Tuning a nanobody against a NUMOD4 domain-containing protein

A surface crowded with charged and polar side chains is awkward to bind, because every group stripped of water needs something in return. This site, on a NUMOD4 domain-containing protein from Pseudomonadaceae, posed that problem with arginines and aspartates mixed among tyrosines, glycines and a histidine.

Target sequence: MTTPAENITKEGIEVKPGQVWEDLDKRGYGRQCKVMSIEDGKANMQHYARGRLGSKTTVSIRRMHTHSTGWKLVSQ

Starting nanobody: QVQLQESGGGLVQPGSSLRLSCAASGFTLDKYNLHWVRQAPGKGPEWVSIIWGNEGYENYATSVKGRFSISRDNPSKTLYLQMNSLRPEDSAVYYCARDQYDGDNYVHLIGGLEYRGQGTQVTVSS

Predicted structure:
């Protein structure tokens, strides 16, 4: 199965359901979010804390990089 | 009208605990993300902690993680900061602040945090 380039971050990480990512934007205050699904180059995520899911958010995979306003992969 | 009023600060020795309160009025507490921010003399504001609206998840600055605990009581409209193992570096005026954050975007991109109180002074003297 070929992974579409739109599902791969600028740093070469394939974004997949089940992954947990940390929001590096200071306005996100260190929230971690779990990828629930991928659609049109976007990750549909939910706030993930203490093993529970919370509020939904959608993030363009192009924004999922390790710079100061990006996202960091925390767990597969 | 939105009002926030901090209290519970004081002068304590290192290793002590304090619990700060933030009395809120004019809004539904659990519909907003709420923060504690502190400012020491001659320094810029330092973010301390958040409690997210609805689910009530929390996070902390690395400098206070494991020592401070944020909580809220929605019926009494009061936000708390429990501060344990206090250090001289924790000395500051502490403010509570409101923002609004939905999970899809950063709705408070302009203006940042809303500060409405005078703050409460915490001084940890050696």
């Amino acid at each position: 199965m070929t992974t579409p380039a739109e599902n791969i971050t600028k740093e070469g990480i394939e974004v997949k359901p089940g992954q947990v990512w940390e929001d590096l934007d200071k306005r996100g205050y260190g929230r971690q979010c779990k990828v629930m699904s991928i659609e049109d180059g976007k990750a549909n995520m939910q706030h993930y804390a203490r093993g529970r899911l919370g509020s939904k958010t959608t993030v363009s995979i192009r924004r999922m990089h390790t710079h100061s306003t990006g996202w960091k992969l925390v767990s597969q | 009208q939105v009002q926030l009023q901090e209290s519970g600060g004081g002068l304590v020795q290192p290793g002590s605990s304090l619990r700060l309160s933030c009395a809120a009025s004019g809004f539904t507490l659990d519909k907003y993300n709420l923060h504690w921010v502190r400012q020491a003399p001659g320094k810029g504001p330092e973010w301390v902690s958040i409690i997210w609206g609805n689910e009530g998840y929390e996070n902390y600055a690395t400098s206070v993680k494991g020592r401070f605990s944020i909580s809220r009581d929605n019926p009494s409209k009061t936000l708390y900061l429990q501060m344990n193992s206090l250090r001289p570096e924790d000395s500051a005026v502490y403010y509570c602040a409101r923002d609004q954050y939905d999970g899809d975007n950063y709705v408070h991109l302009i203006g940042g945090l809303e500060y409405r109180g005078q703050g409460t002074q915490v001084t940890v003297s050696s």

The structures and binding effects described here were all computed, and none was measured. Numbering runs sequentially along each chain and follows no antibody scheme.

Initially, binder H35, W47, I50 and W52 surrounded target Y29. CDR2 also lay against the target strands carrying H47 and G54, while CDR3 reached target D23, R27 and R31. Each step mutated the incumbent, meaning the best binder so far.

Step 1 was Y106T in CDR3, where the tyrosine hydrogen-bonded to target D23 and rested against D25 and R27. For this variant, predicted binding was about unchanged, so the incumbent stayed. Threonine found no lasting partner, which suggests the tyrosine's contacts brought little net benefit.

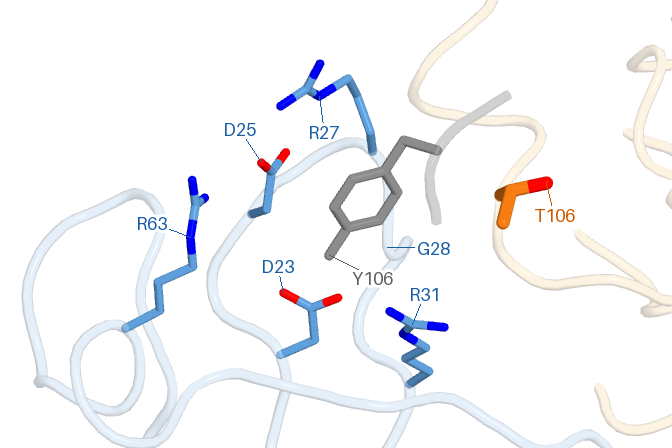
Y106T near target D23, D25 and R27, with the old side chain gray, the new one orange and target residues blue. Here and below, any dashes link polar atoms that lie close in one sampled model; the description keeps to bonds found in a majority of the models.

Step 2, D104T, replaced a CDR3 aspartate that grazed target K56, T57 and T58. The modelled binder was neither tighter nor looser, and the mutation was dropped. Threonine remained peripheral, and binder Y57 lost its hydrogen bond to the target L53 backbone at no evident cost.

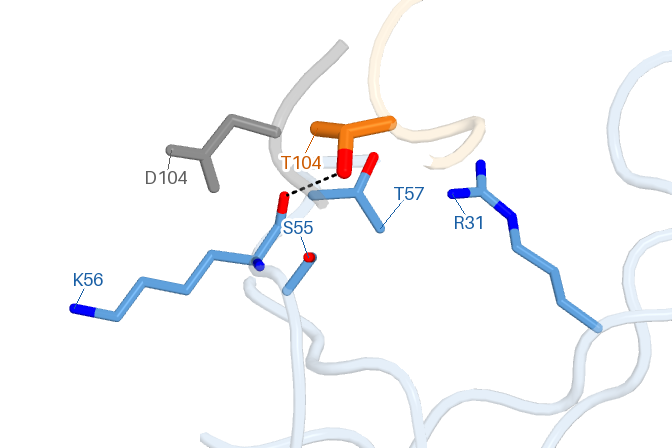
D104T near target K56 and T57, with the old binder laid onto the new pose.

Step 3 combined E55D/E58D/V107G/L109P. In CDR2, E55 lay against target G54 and E58 formed a salt bridge with target R50. In CDR3, V107 had no regular partner and L109 leaned on target R27. The model said the set strengthened the interface, and it became the incumbent.

The pose shifted, and D55 hydrogen-bonded to target H47 and the target S55 backbone, while D58 and P109 kept their predecessors' partners. Binder N54 gained a hydrogen bond to target S55, and binder Y57 one to the target R52 backbone. The shorter acid at 55 may have fitted these strands better, but no mutation can be credited alone.

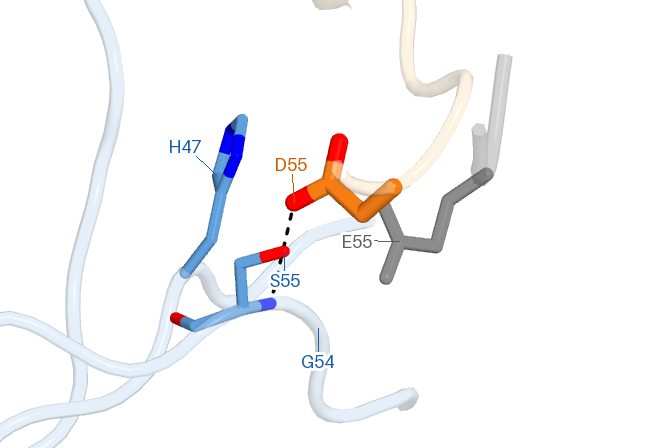
E55D beside target H47, G54 and S55.

Step 4 was H35Y/D58S/Y106F/P109G, at positions then touching target Y29, R50, R63 and R27, respectively. With these made, binding was expected to be far poorer, and they were discarded. No reliable pose emerged, so crowding around target Y29, a lost salt bridge and a floppier CDR3 are only possibilities.

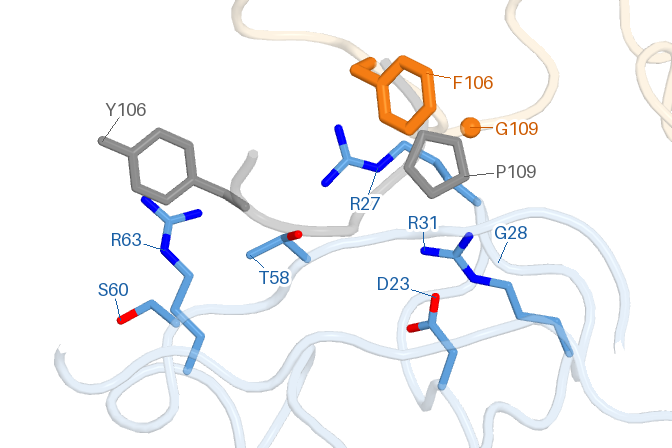
Y106F and P109G near target R27 and R63, with the variant laid onto the earlier design's pose.

Step 5, Y106H, changed the ring resting on target R63. Predicted binding deteriorated, so tyrosine stayed. Histidine only brushed target T57, T58 and R63, while binder W52 lost its packing against target Y29, as did binder D55 against target H47. Since threonine had been tolerated in the earlier pose, those distant losses may explain more than side-chain size does.

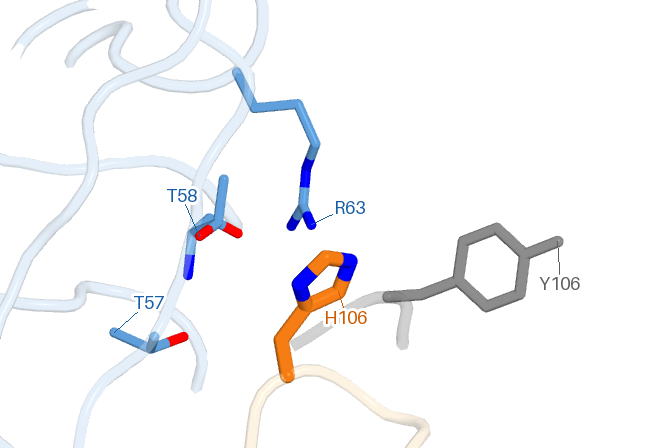
Y106H near target T57, T58 and R63, with the old binder laid onto the new pose.

Step 6, D102P, altered a CDR3 residue with no persistent target contact. It gave a binder predicted to be tighter, which became the incumbent. Proline made no steady contact either, but binder Y106 gained packing against target D25, and the binder I110 backbone hydrogen-bonded to target Y29. Proline restricts backbone rotation and plausibly favored a loop shape that presented those residues well.

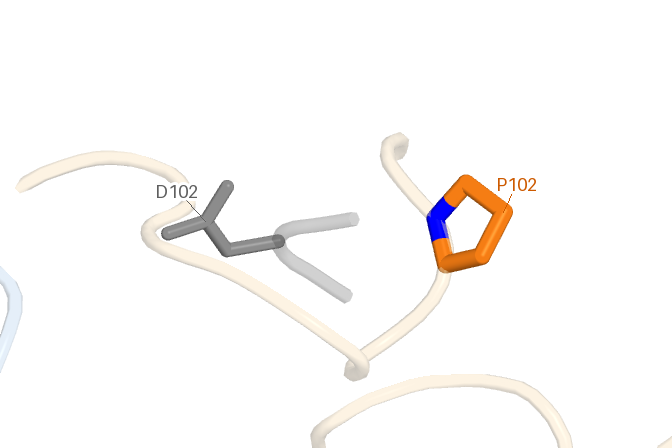
D102P, with the old binder laid onto the new pose and no target residue close enough to draw.

Step 7 was L113F, at a CDR3 leucine just within reach of target Y29. The model said it weakened the interface, and leucine was retained. Phenylalanine did settle against target Y29, so the contacts do not explain the loss.

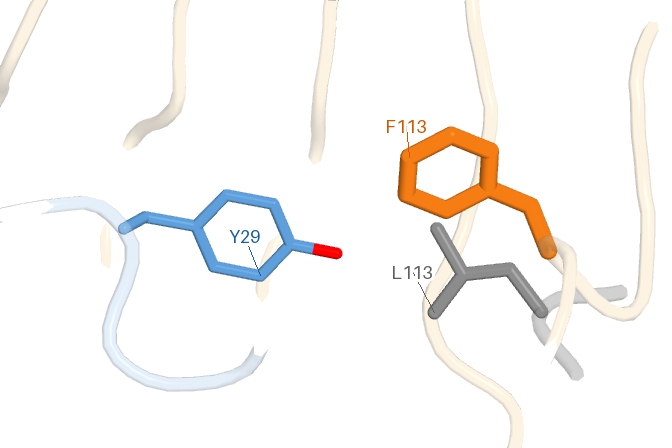
L113F beside target Y29.

Step 8, G103N, added a side chain to a CDR3 position that by then had no steady partner. Binding was predicted to be much poorer, so glycine stayed. Asparagine hydrogen-bonded to target R31 and T57, but the pose moved. Binder Y106 left target D23 and D25 for R63, and binder H108 took over at target D23. The loop may have needed glycine's backbone freedom more than new hydrogen bonds.

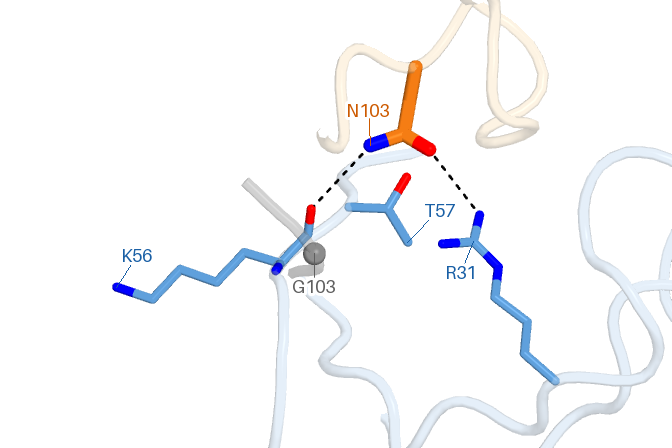
G103N near target R31, K56 and T57, with the old binder laid onto the new pose.

Step 9 combined Y57S/Y106W/P109A/I110Y. Y57 covered target H47, Y48 and A49, and Y106 hydrogen-bonded to target D23 while lying along D25, R27 and G28. P109 met target R27, and I110 met target Y29. For this variant, computed binding deteriorated sharply, and the incumbent stood. No pose could be trusted, though removing a ring from CDR2 while adding bulk to CDR3 could have disturbed both patches.

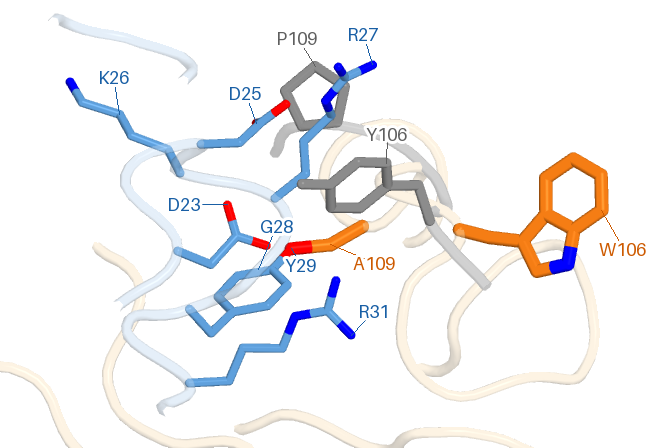
Y106W and P109A near target D23, D25, R27 and Y29.

Step 10 was Y57L alone, replacing the ring over target H47, Y48 and A49. The modelled binder was tighter and became the incumbent. Leucine kept those contacts and also packed against target R52. Apparently this patch needed no aromatic ring and suited a compact, branched hydrophobe.

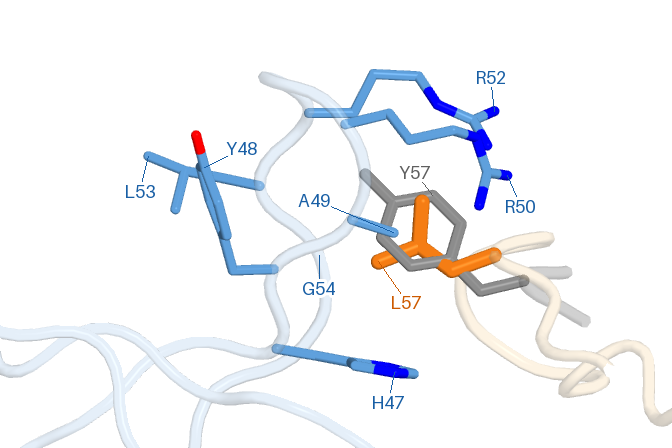
Y57L against target H47, Y48, A49 and R52.

Step 11, N105P, changed a CDR3 asparagine lacking any regular target contact. The model left the interface about as strong as before, and the mutation was not adopted. Proline rested on target R31, binder Y106 hydrogen-bonded to that arginine, and binder I110 packed against target Y29, all without evident net gain.

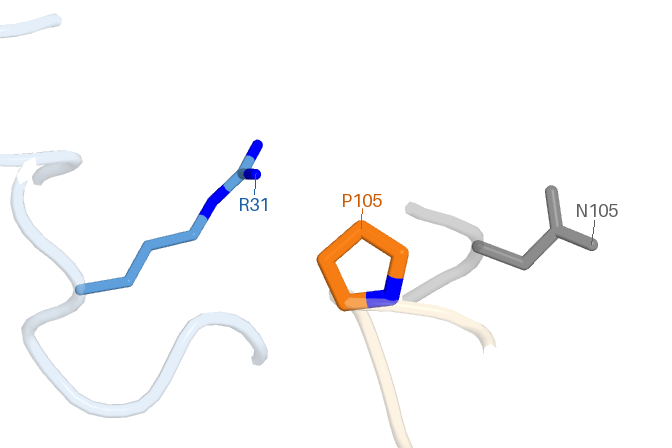
N105P beside target R31, with the old binder laid onto the new pose.

Step 12 was D55S/D58E/I110P/L113F. D55 hydrogen-bonded to target H47 and S55, D58 paired with target R50, and the I110 backbone bonded to target Y29, which L113 grazed. With this set, binding was expected to be poorer, and it was dropped. All the new residues made only glancing contacts, and binder L57 slipped off target Y48. The lost polar links probably outweighed a new hydrogen bond from binder D104 to target S55, though the blame cannot be apportioned.

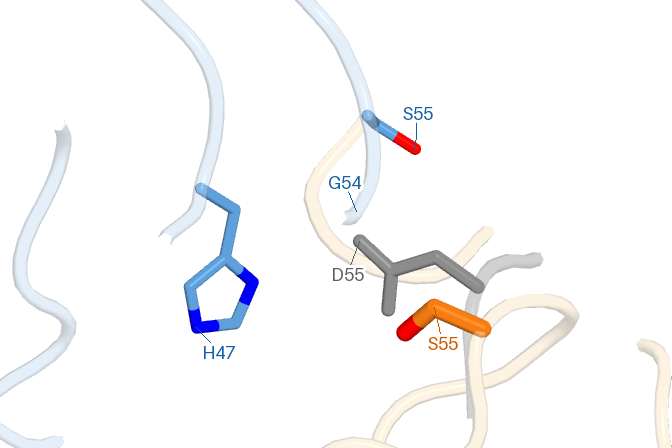
Binder mutation D55S near target H47, G54 and S55.

Step 13 retried L113F alone, with the leucine still at the edge of target Y29. This time predicted binding was essentially unchanged, and leucine stayed. Phenylalanine merely skimmed that tyrosine, so the larger side chain seemed to offer nothing in either background.

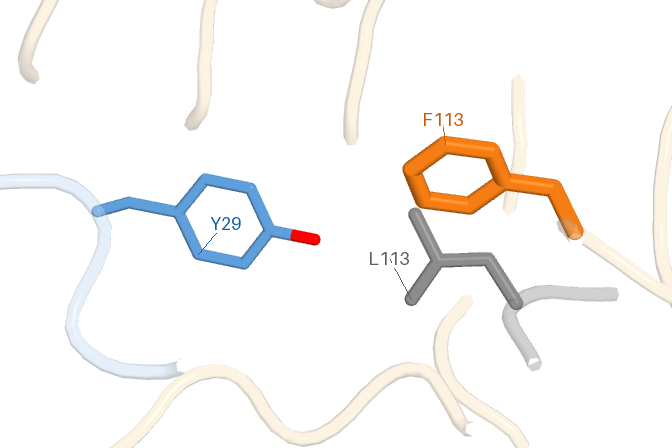
L113F near target Y29.

Step 14, D55Y, replaced the aspartate bonded to target H47 and S55. The binder was predicted to be neither tighter nor looser, so aspartate remained. Tyrosine lay against target G54 and S55 and made a backbone hydrogen bond to target R52, while binder L57 reached target L53. These contacts may have compensated for the lost ones.

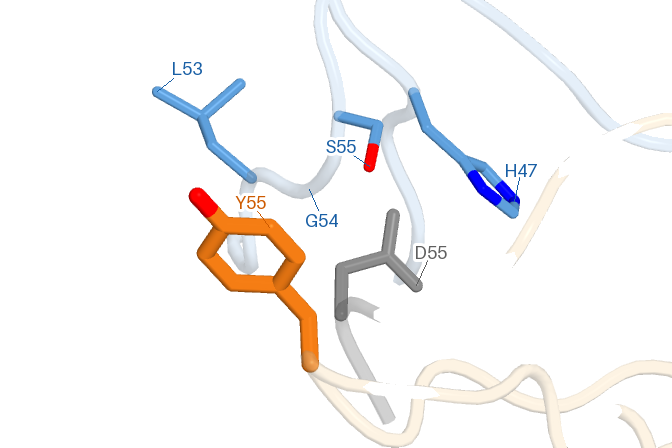
D55Y near target H47, L53, G54 and S55.

Step 15 was W52T, at the CDR2 tryptophan lying against target R31 and H47. The model said it greatly weakened the interface, and it was rejected. Threonine scarcely reached target H47, binder D55 lost its hold on that histidine, and binder L57 lost target Y48. The broad indole likely both filled space and supported its neighbors' contacts.

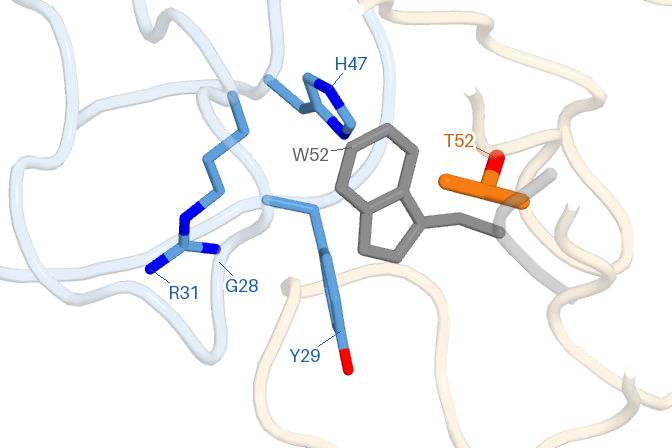
W52T near target Y29, R31 and H47.

Step 16 combined N54D/Y101D/Y106R/H108P. N54 grazed target S55, Y101 had no steady partner, Y106 engaged target D23, D25, R27 and G28, and the H108 backbone bonded to target Y29. With these made, predicted binding was poorer, and the incumbent held. D54 hydrogen-bonded to target S55, but the other new residues made no lasting contact. A loosened CDR3 is a reasonable guess, with no single mutation isolated.

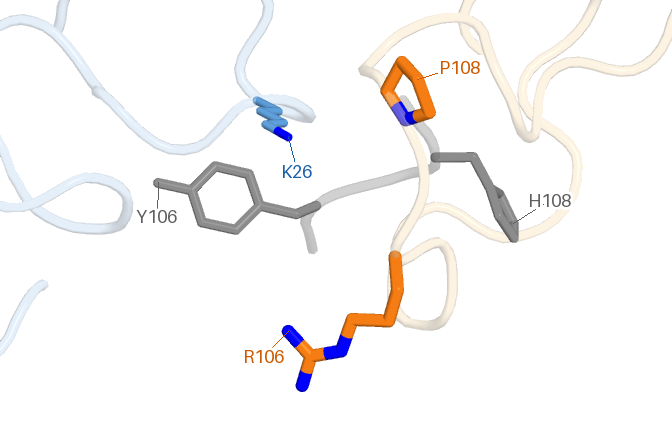
Y106R and H108P near target K26, with the old binder laid onto the new pose.

Step 17, Y106F, removed the hydroxyl from the tyrosine bonded to target D23. For this variant, modelled binding stayed about level, and tyrosine was kept. Phenylalanine left that patch and only brushed target K56 and T57, again suggesting that the tyrosine's contacts were dispensable.

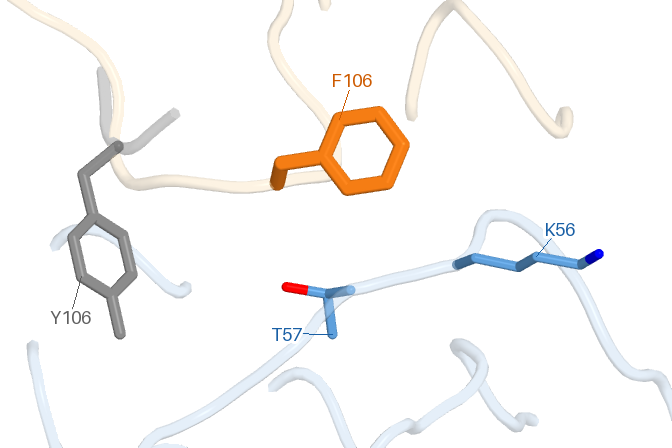
Y106F near target K56 and T57, with the old binder laid onto the new pose.

The best design was the incumbent from step 10, carrying E55D/Y57L/E58D/D102P/V107G/L109P. It was predicted to bind far better than the start, with a confidently modelled interface.

Final sequence: QVQLQESGGGLVQPGSSLRLSCAASGFTLDKYNLHWVRQAPGKGPEWVSIIWGNDGLDNYATSVKGRFSISRDNPSKTLYLQMNSLRPEDSAVYYCARDQYPGDNYGHPIGGLEYRGQGTQVTVSS

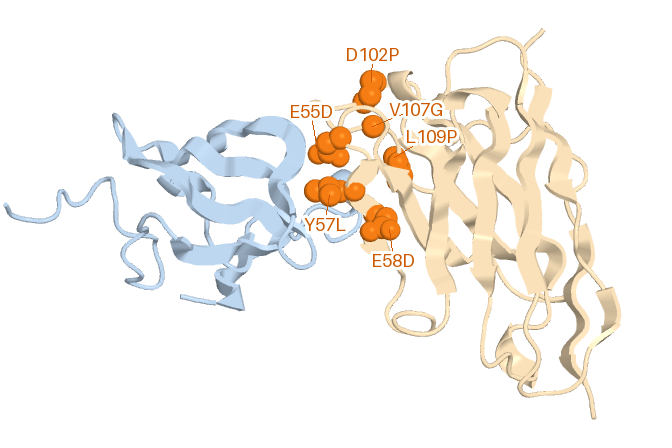
The whole final complex, with the target pale blue, the binder pale orange and side chains that differ from the start as orange spheres.

Taken together, the predictions favored a binder that cupped target Y29 with H35, W47 and I50, backed by hydrogen bonds from binder N59 and the backbones of H108 and I110. In CDR2 they favored a large aromatic at 52 against target R31 and H47, and leucine at 57 over the target strands. Aspartates at binder 55 and 58 suited target H47 and R50, although their benefit was never isolated and tyrosine served comparably at 55.

In CDR3, the predictions favored proline at 102 and glycine at 103, probably for loop shape, while position 106 tolerated threonine or phenylalanine in the backgrounds tried. They argued against threonine at 52, asparagine at 103, histidine at 106 and phenylalanine at 113, and against assuming that an added contact makes a better design.